# Sequence changes in a minibinder against a Leptotrichia DUF4280 protein

The target was a DUF4280 domain-containing protein from Leptotrichia, possibly a single domain of it. Its site consisted mainly of loops that mixed hydrophobic and basic side chains.

Target sequence: MKQSDMLKNGDNLICNAGSQPSKFQITRKKFTVNGEIVATVEDNVAGVNVQSFGSCKFAETCKLNSELYGSKLTWTNYVEKIRILGEYKINDNSICQCPLGGMIKKMK

Starting minibinder, 67 residues: EIKLEEEDFLKLNEKTRKKAREILRELRKNGGLKLSSKQYDFLEAYAAKLAEETDETIDIMEVAEQP

This is the structural model for those sequences.
């Protein structure tokens, strides 16, 4: 996998329903490639790994750091059939789904 | 020689599996969690081929331990 295709700790994420980007945080330091922590579908906790995008067109304010805090979001479009320590790897094309309707992805 | 359903896959697997084992052994010796991009790409490519041939989900950390 190319280094440029990685979703990295500290990358900006955007939500299509939000007003501002937020930084992706990888709190589980399981695996690195060239010193960068590899993200998996388990880096999916609201308010921890994926943080508030400010406003929300579905709910007025983004609830990731409030009402949704600590809940597990769903990563899709992840790397299928290949796992790292039992977890599917995500990349810069993967999409995280917010239960309120927003779609979250890496800001390129 | 072990004859799987695909003879060419077996030959590629033996040489490739030995290299993958060396990478994983080095990884485990260095604390178990750090690879270069080149090492990772090799393991991922091998795991992808193995997943294709077996129609199974393959863990990169276990890729060289499959028969």
């Amino acid at each position: 996998m190319k280094q440029s295709d990685m979703l990295k700790n500290g990358d900006n994420l955007i939500c299509n329903a939000g007003s501002q980007p937020s930084k992706f945080q990888i709190t589980r330091k399981k695996f690195t490639v060239n010193g960068e922590i590899v993200a998996t579908v388990e880096d999916n906790v609201a308010g921890v790994n994926v943080q508030s995008f400010g406003s929300c067109k579905f709910a007025e304010t983004c609830k990731l750091n409030s009402e949704l805090y600590g809940s597990k979001l769903t990563w899709t479009n992840y790397v299928e059939k290949i796992r790292i320590l039992g977890e599917y790897k995500i990349n810069d094309n993967s999409i995280c789904q917010c239960p309120l309707g927003g779609m979250i992805k890496k800001m390129k | 020689e072990i004859k799987l359903e695909e003879e060419d896959f077996l030959k590629l697997n033996e040489k490739t599996r030995k290299k993958a084992r060396e990478i994983l052994r080095e990884l485990r010796k260095n604390g178990g969690l750090k690879l270069s991009s080149k090492q990772y790409d090799f393991l991922e490519a091998y795991a992808a081929k193995l997943a294709e041939e077996t129609d199974e989900t393959i863990d990169i950390m276990e890729v060289a331990e499959q028969p």

All structures and binding effects described here were computed, not measured.

In the starting model, binder L33 and L35 lay along target residues 30–34, binder residues 55–61 followed target residues 81–88, and binder Y40 reached both stretches from helix 2. Each trial altered the template, meaning the best design up to that point, and was compared with it.

## Trial 1

Predicted affinity following L to Q at positions 27, 33 and 35 and M to I at position 61 turned out lower. Binder loop residues L33, L35 and M61 had all rested against target F31, which L27 in helix 1 grazed. The variant could not be placed reliably. Polar glutamines plausibly suited this aromatic surface poorly, though no change was isolated.

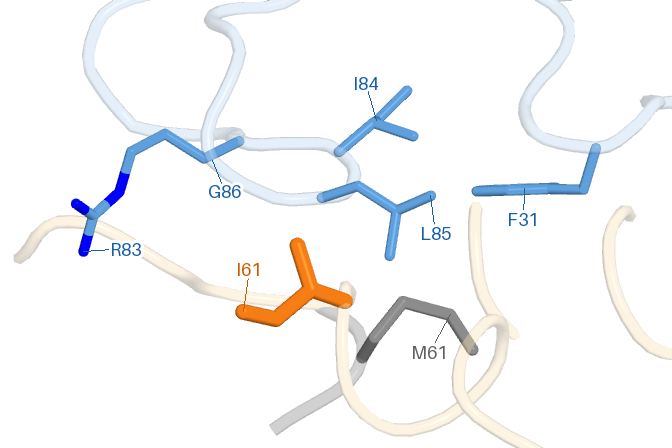
M to I at position 61, with the old side chain gray, the new one orange, and target F31, R83, I84, L85 and G86 blue. Throughout, dashed lines are the polar contacts of just the one model drawn; the text goes by what most predictions agree on, which may be fewer bonds.

## Trial 2

For predicted binding, L to Y at position 33 with S to M at position 37 was beneficial. Binder Y33 kept a backbone hydrogen bond to target T32 and contact with F31, while exchanging K30 for L85. In helix 2, where serine had made only glancing contact, M37 packed against target V33 and formed a backbone hydrogen bond with N34. The larger side chains probably covered more hydrophobic surface. Both were carried forward.

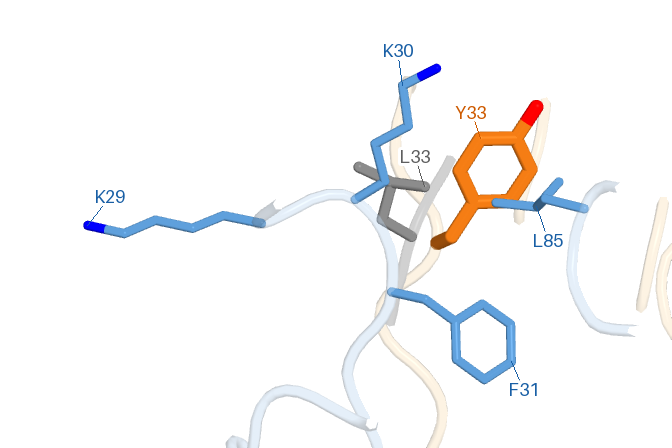
L to Y at position 33, with target K29, K30, F31 and L85.

## Trial 3

Y to S at position 33, within the binding region, disfavored modelled binding. Serine retained backbone pairing with target T32 but lost the ring's contacts with F31 and L85, suggesting that side-chain packing mattered here.

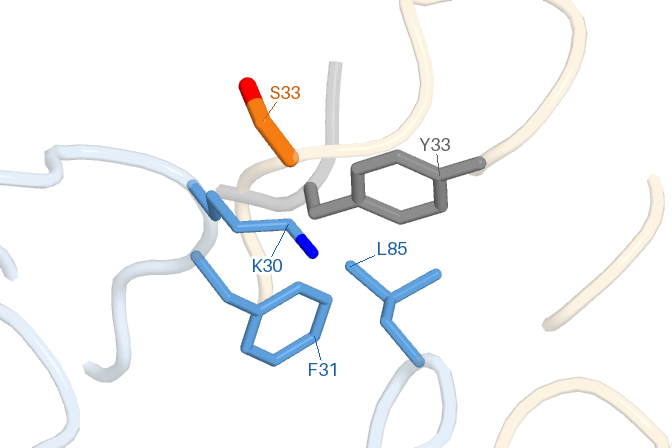
Y to S at position 33, with target K30, F31 and L85.

## Trial 4

The variant with K to Q at position 34 and D to M at position 59 greatly underperformed the template in predicted binding. No dependable complex emerged. Binder K34 had only brushed target T32, whereas loop residue D59 had lain against target R83, I84 and L85 and hydrogen-bonded to the backbone of L85 and G86. Methionine's inability to replace those bonds was the likelier cause.

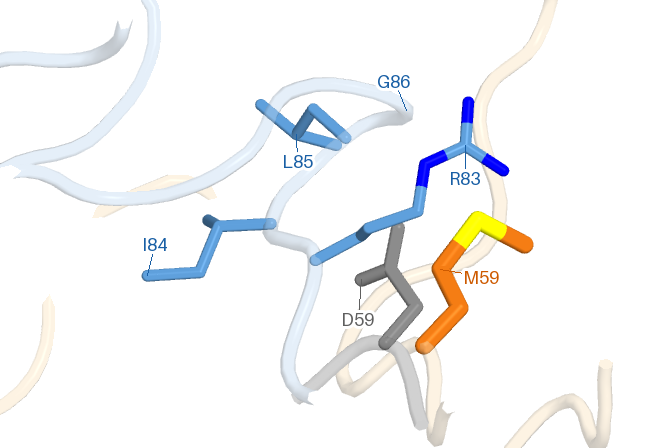
D to M at position 59, with target R83, I84, L85 and G86.

## Trial 5

Within the binder, S to N at position 36, D to T at position 55 and I to L at positions 58 and 60 sharply decreased predicted affinity. Binder S36 had been peripheral, but D55 had formed a salt bridge with target K81, and I58 and I60 had paired with the target backbone along K81–R83. The variant's placement was uncertain, and either the lost charge or altered side-chain branching may have unsettled this extended loop.

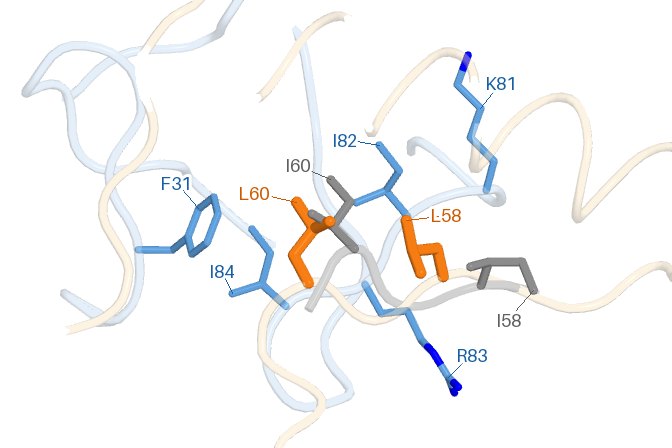
I to L at positions 58 and 60, with target F31, K81, I82, R83 and I84.

## Trial 6

Together, M to H at position 37, A to M at position 48, D to Y at position 55 and D to L at position 59 greatly weakened predicted affinity, leaving no trustworthy bound arrangement. Binder M37 had contacted target V33, and A48 had grazed I82. Removing the carboxylates that engaged target K81 and the L85–G86 backbone was a plausible, though not isolated, cause.

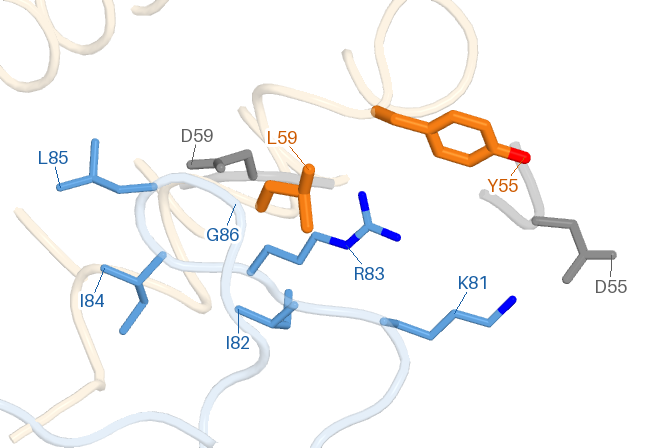
D to L at position 59 and D to Y at position 55, laid onto the template's pose, with target K81, I82, R83, I84, L85 and G86.

## Trial 7

Computed affinity following D to P at position 41 turned out far lower. Binder D41 had only skimmed target K2 and S4, so its contacts did not explain why the variant lacked a reliable placement. Proline probably distorted helix 2 beside binder Y40.

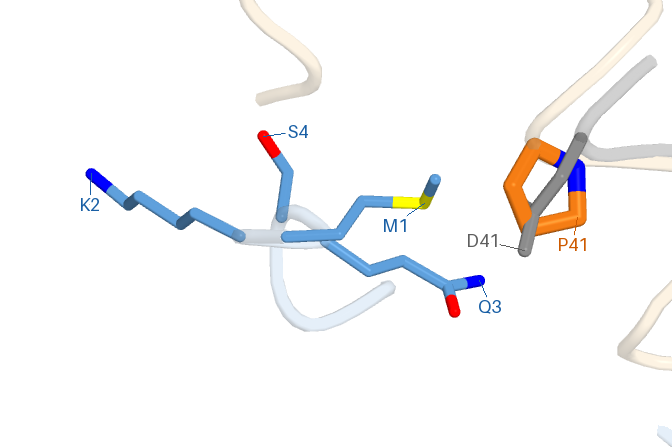
D to P at position 41, with target M1, K2, Q3 and S4.

## Trial 8

For predicted binding, Y to V at position 40 was very harmful. The tyrosine had extended from helix 2 to target M6, F31 and V33, and without it the model settled on no clear complex. Valine was probably too short to span this hydrophobic patch, and it generally suits helices less well.

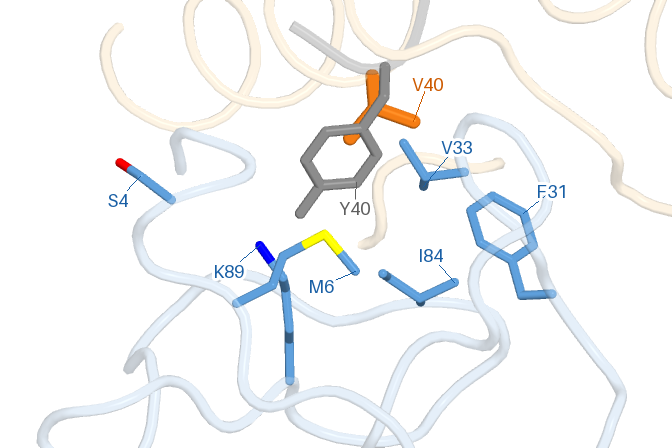
Y to V at position 40, with target S4, M6, F31, V33, I84 and K89.

## Trial 9

M to Q at position 37, within the binding region, disfavored predicted binding. Packing against target V33 and the hydrogen bond with N34 gave way to marginal contact, and binder Y40 lost target M6. Since the side chains are similar in length, methionine's hydrophobicity appeared to matter.

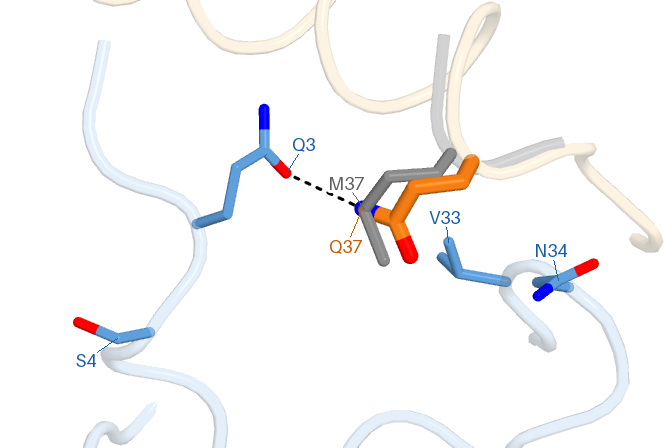
M to Q at position 37, with target Q3, S4, V33 and N34.

## Trial 10

The variant with K to V at position 11, K to E at position 18, M to A at position 37 and Y to F at position 40 underperformed the template in modelled binding. Both helix 1 positions stayed off the interface. Binder A37 kept the bond with target N34 but lost V33, while F40 retained target F31 and V33 and exchanged M6 for I84 and K89. Binder E44 also lost its salt bridge to target K89, and T57 its hydrogen bond to E80. Any of these losses could have contributed.

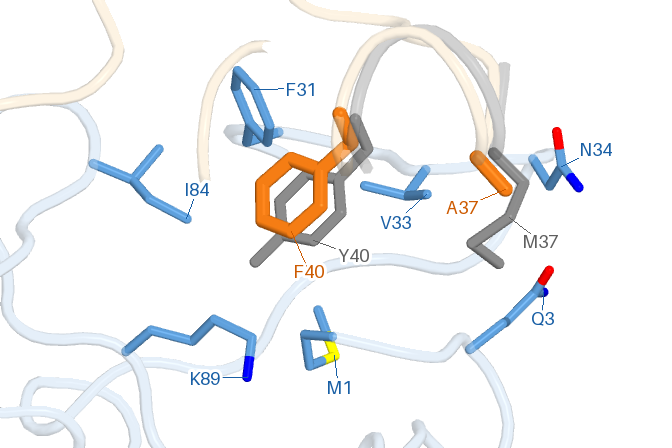
Y to F at position 40 and M to A at position 37, with target M1, Q3, F31, V33, N34, I84 and K89.

## Trial 11

Within the binder, T to P at position 57 increased predicted affinity. This loop residue gave up a hydrogen bond to the backbone of target E80, kept K81 and R83, and gained Y88. Proline may have helped by meeting that aromatic ring and stiffening the loop. The change was carried forward.

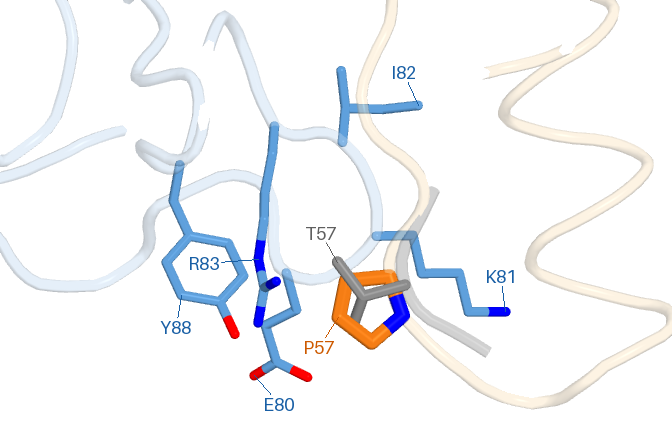
T to P at position 57, with target E80, K81, I82, R83 and Y88.

## Trial 12

K to R at position 34 left predicted affinity essentially as it was. Both basic side chains only brushed target T32, and the template kept lysine.

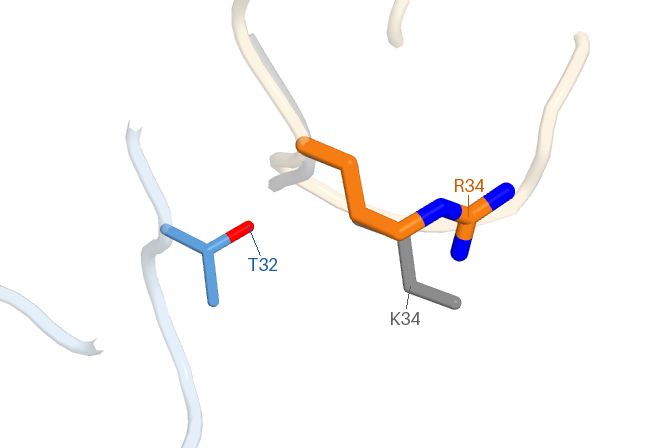
K to R at position 34, with target T32.

## Trial 13

Predicted affinity following R to E at position 25, E to R at position 56, V to A at position 63 and Q to L at position 66 turned out higher. None of these helix 1 and loop positions had steadily contacted the target, and afterwards only binder R56 grazed target K81. The contacts did not explain the gain. All four changes entered the template.

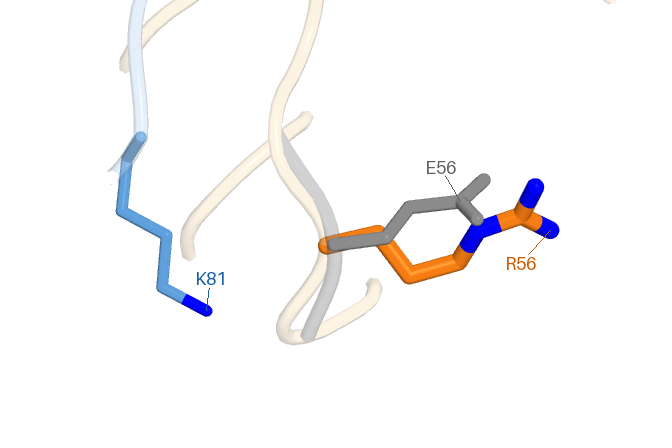
E to R at position 56, with target K81.

## Trial 14

For computed binding, E to V at position 7 with E to Q at position 53 was largely inconsequential. Neither helical position engaged the target before or after. Binder M37 gained target M6 and binder E44 gained target I82, without evident benefit, and the template was retained.

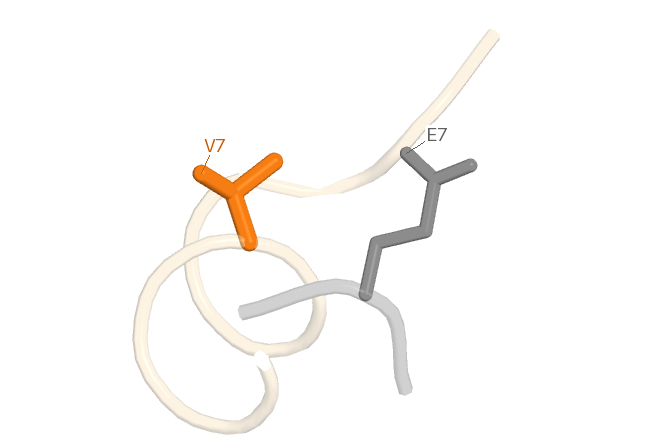
E to V at position 7, with the old binder laid onto the new pose and no target residue near enough to draw.

## Trial 15

L to N at position 10 with K to R at position 34 had a roughly neutral influence on predicted binding. Position 10 in helix 1 remained off the interface, and position 34 still only skimmed target T32. Neither change was kept.

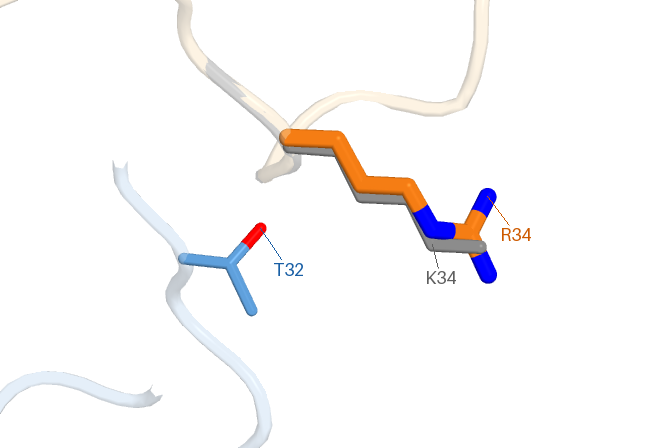
K to R at position 34, beside target T32.

## Trial 16

The variant with E to D at position 52 underperformed the template in predicted binding. Glutamate had made no lasting target contact and aspartate merely grazed target K81, so contacts offered little explanation. Aspartate's lower helix propensity may have weakened helix 2.

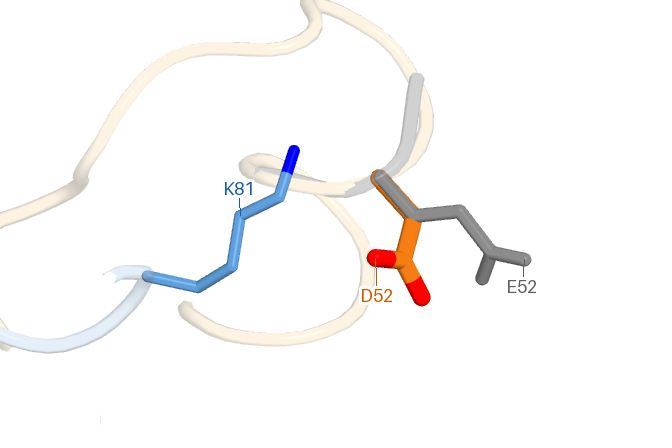
E to D at position 52, with target K81.

## Trial 17

Within the binder, Y to L at position 33, L to W at position 35, Y to W at position 40 and M to D at position 61 greatly decreased predicted affinity. Binder L33 traded target F31 and L85 for K30, and D61 also left F31, although it hydrogen-bonded to the L85 backbone. Both tryptophans touched target F31, but W40 lost M6. A salt bridge formed between binder D59 and target R83, while that between binder E44 and target K89 disappeared. Added bulk and charge probably disturbed the fit around target F31.

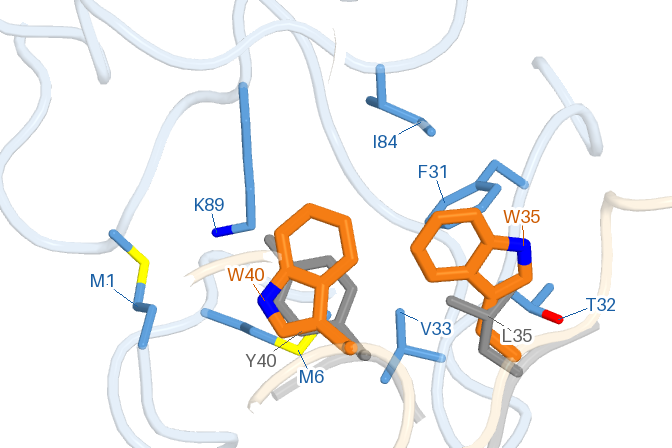
L to W at position 35 and Y to W at position 40, with target M1, M6, F31, T32, V33, I84 and K89.

## Trial 18

Together, Y to D at position 33, K to E at position 34, D to L at position 41 and E to R at position 44 greatly weakened modelled affinity. Binder D33 lost target F31 and L85, while E34 remained peripheral. Binder L41 and R44 met target M1, but the charge reversal at position 44 removed the salt bridge to K89. Binder Y40 also lost target M6 and F31, suggesting that both hydrophobic packing and charge pairing suffered.

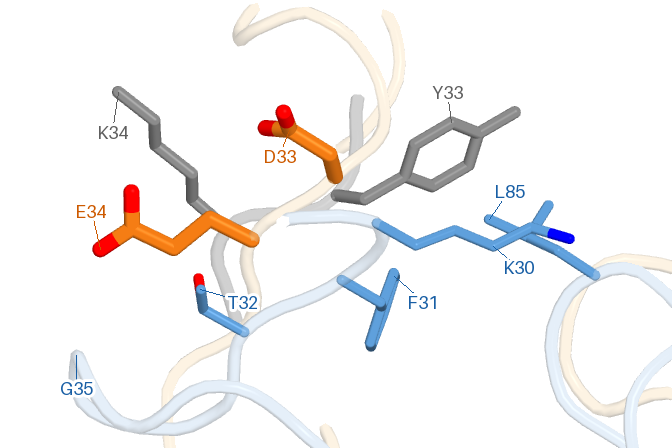
Y to D at position 33 and K to E at position 34, with target K30, F31, T32, G35 and L85.

## Trial 19

Predicted affinity following D to P at position 59 turned out far lower, with no reliable complex. Like methionine and leucine, proline could not reproduce aspartate's hydrogen bonds to the backbone of target L85 and G86. It may also have bent the paired binder backbone on either side.

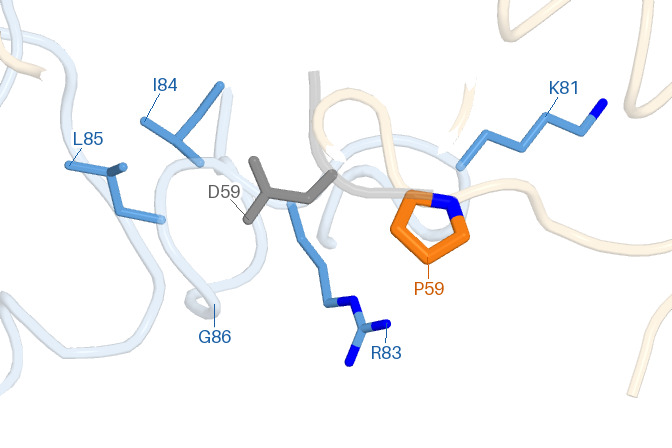
D to P at position 59, with target K81, R83, I84, L85 and G86.

## Final design and target preferences

The best design was the template from trial 13, which included the changes from trials 2 and 11. Its predicted binding was far better than that of the start, and its interface was modelled with confidence.

Final sequence: EIKLEEEDFLKLNEKTRKKAREILEELRKNGGYKLSMKQYDFLEAYAAKLAEETDRPIDIMEAAELP

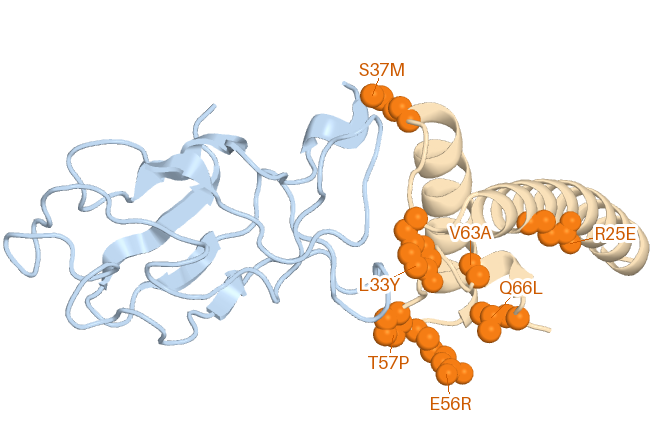
The final complex, with the target pale blue, the binder pale orange and side chains differing from the start as orange spheres.

The predictions favored two binder loops paired with the target backbone: positions 33 and 35 with target T32 and N34, and positions 58 and 60 with target K81 and R83. Aromatic Y33 and Y40 and nonpolar L35, M37, I60 and M61 covered the target's hydrophobic surface of M6, F31, V33, I84 and L85, while binder P57 met target Y88. Acidic side chains suited the edges, with binder E44 and D55 opposite target K89 and K81, and binder D59 bonded to the target's L85–G86 backbone.

Single changes in the models argued against small side chains at positions 33 and 40, glutamine at 37, aspartate at 52, and proline at 41 or 59. Combined changes argued, less specifically, against removing the interfacial acids or surrounding target F31 with polar or oversized residues.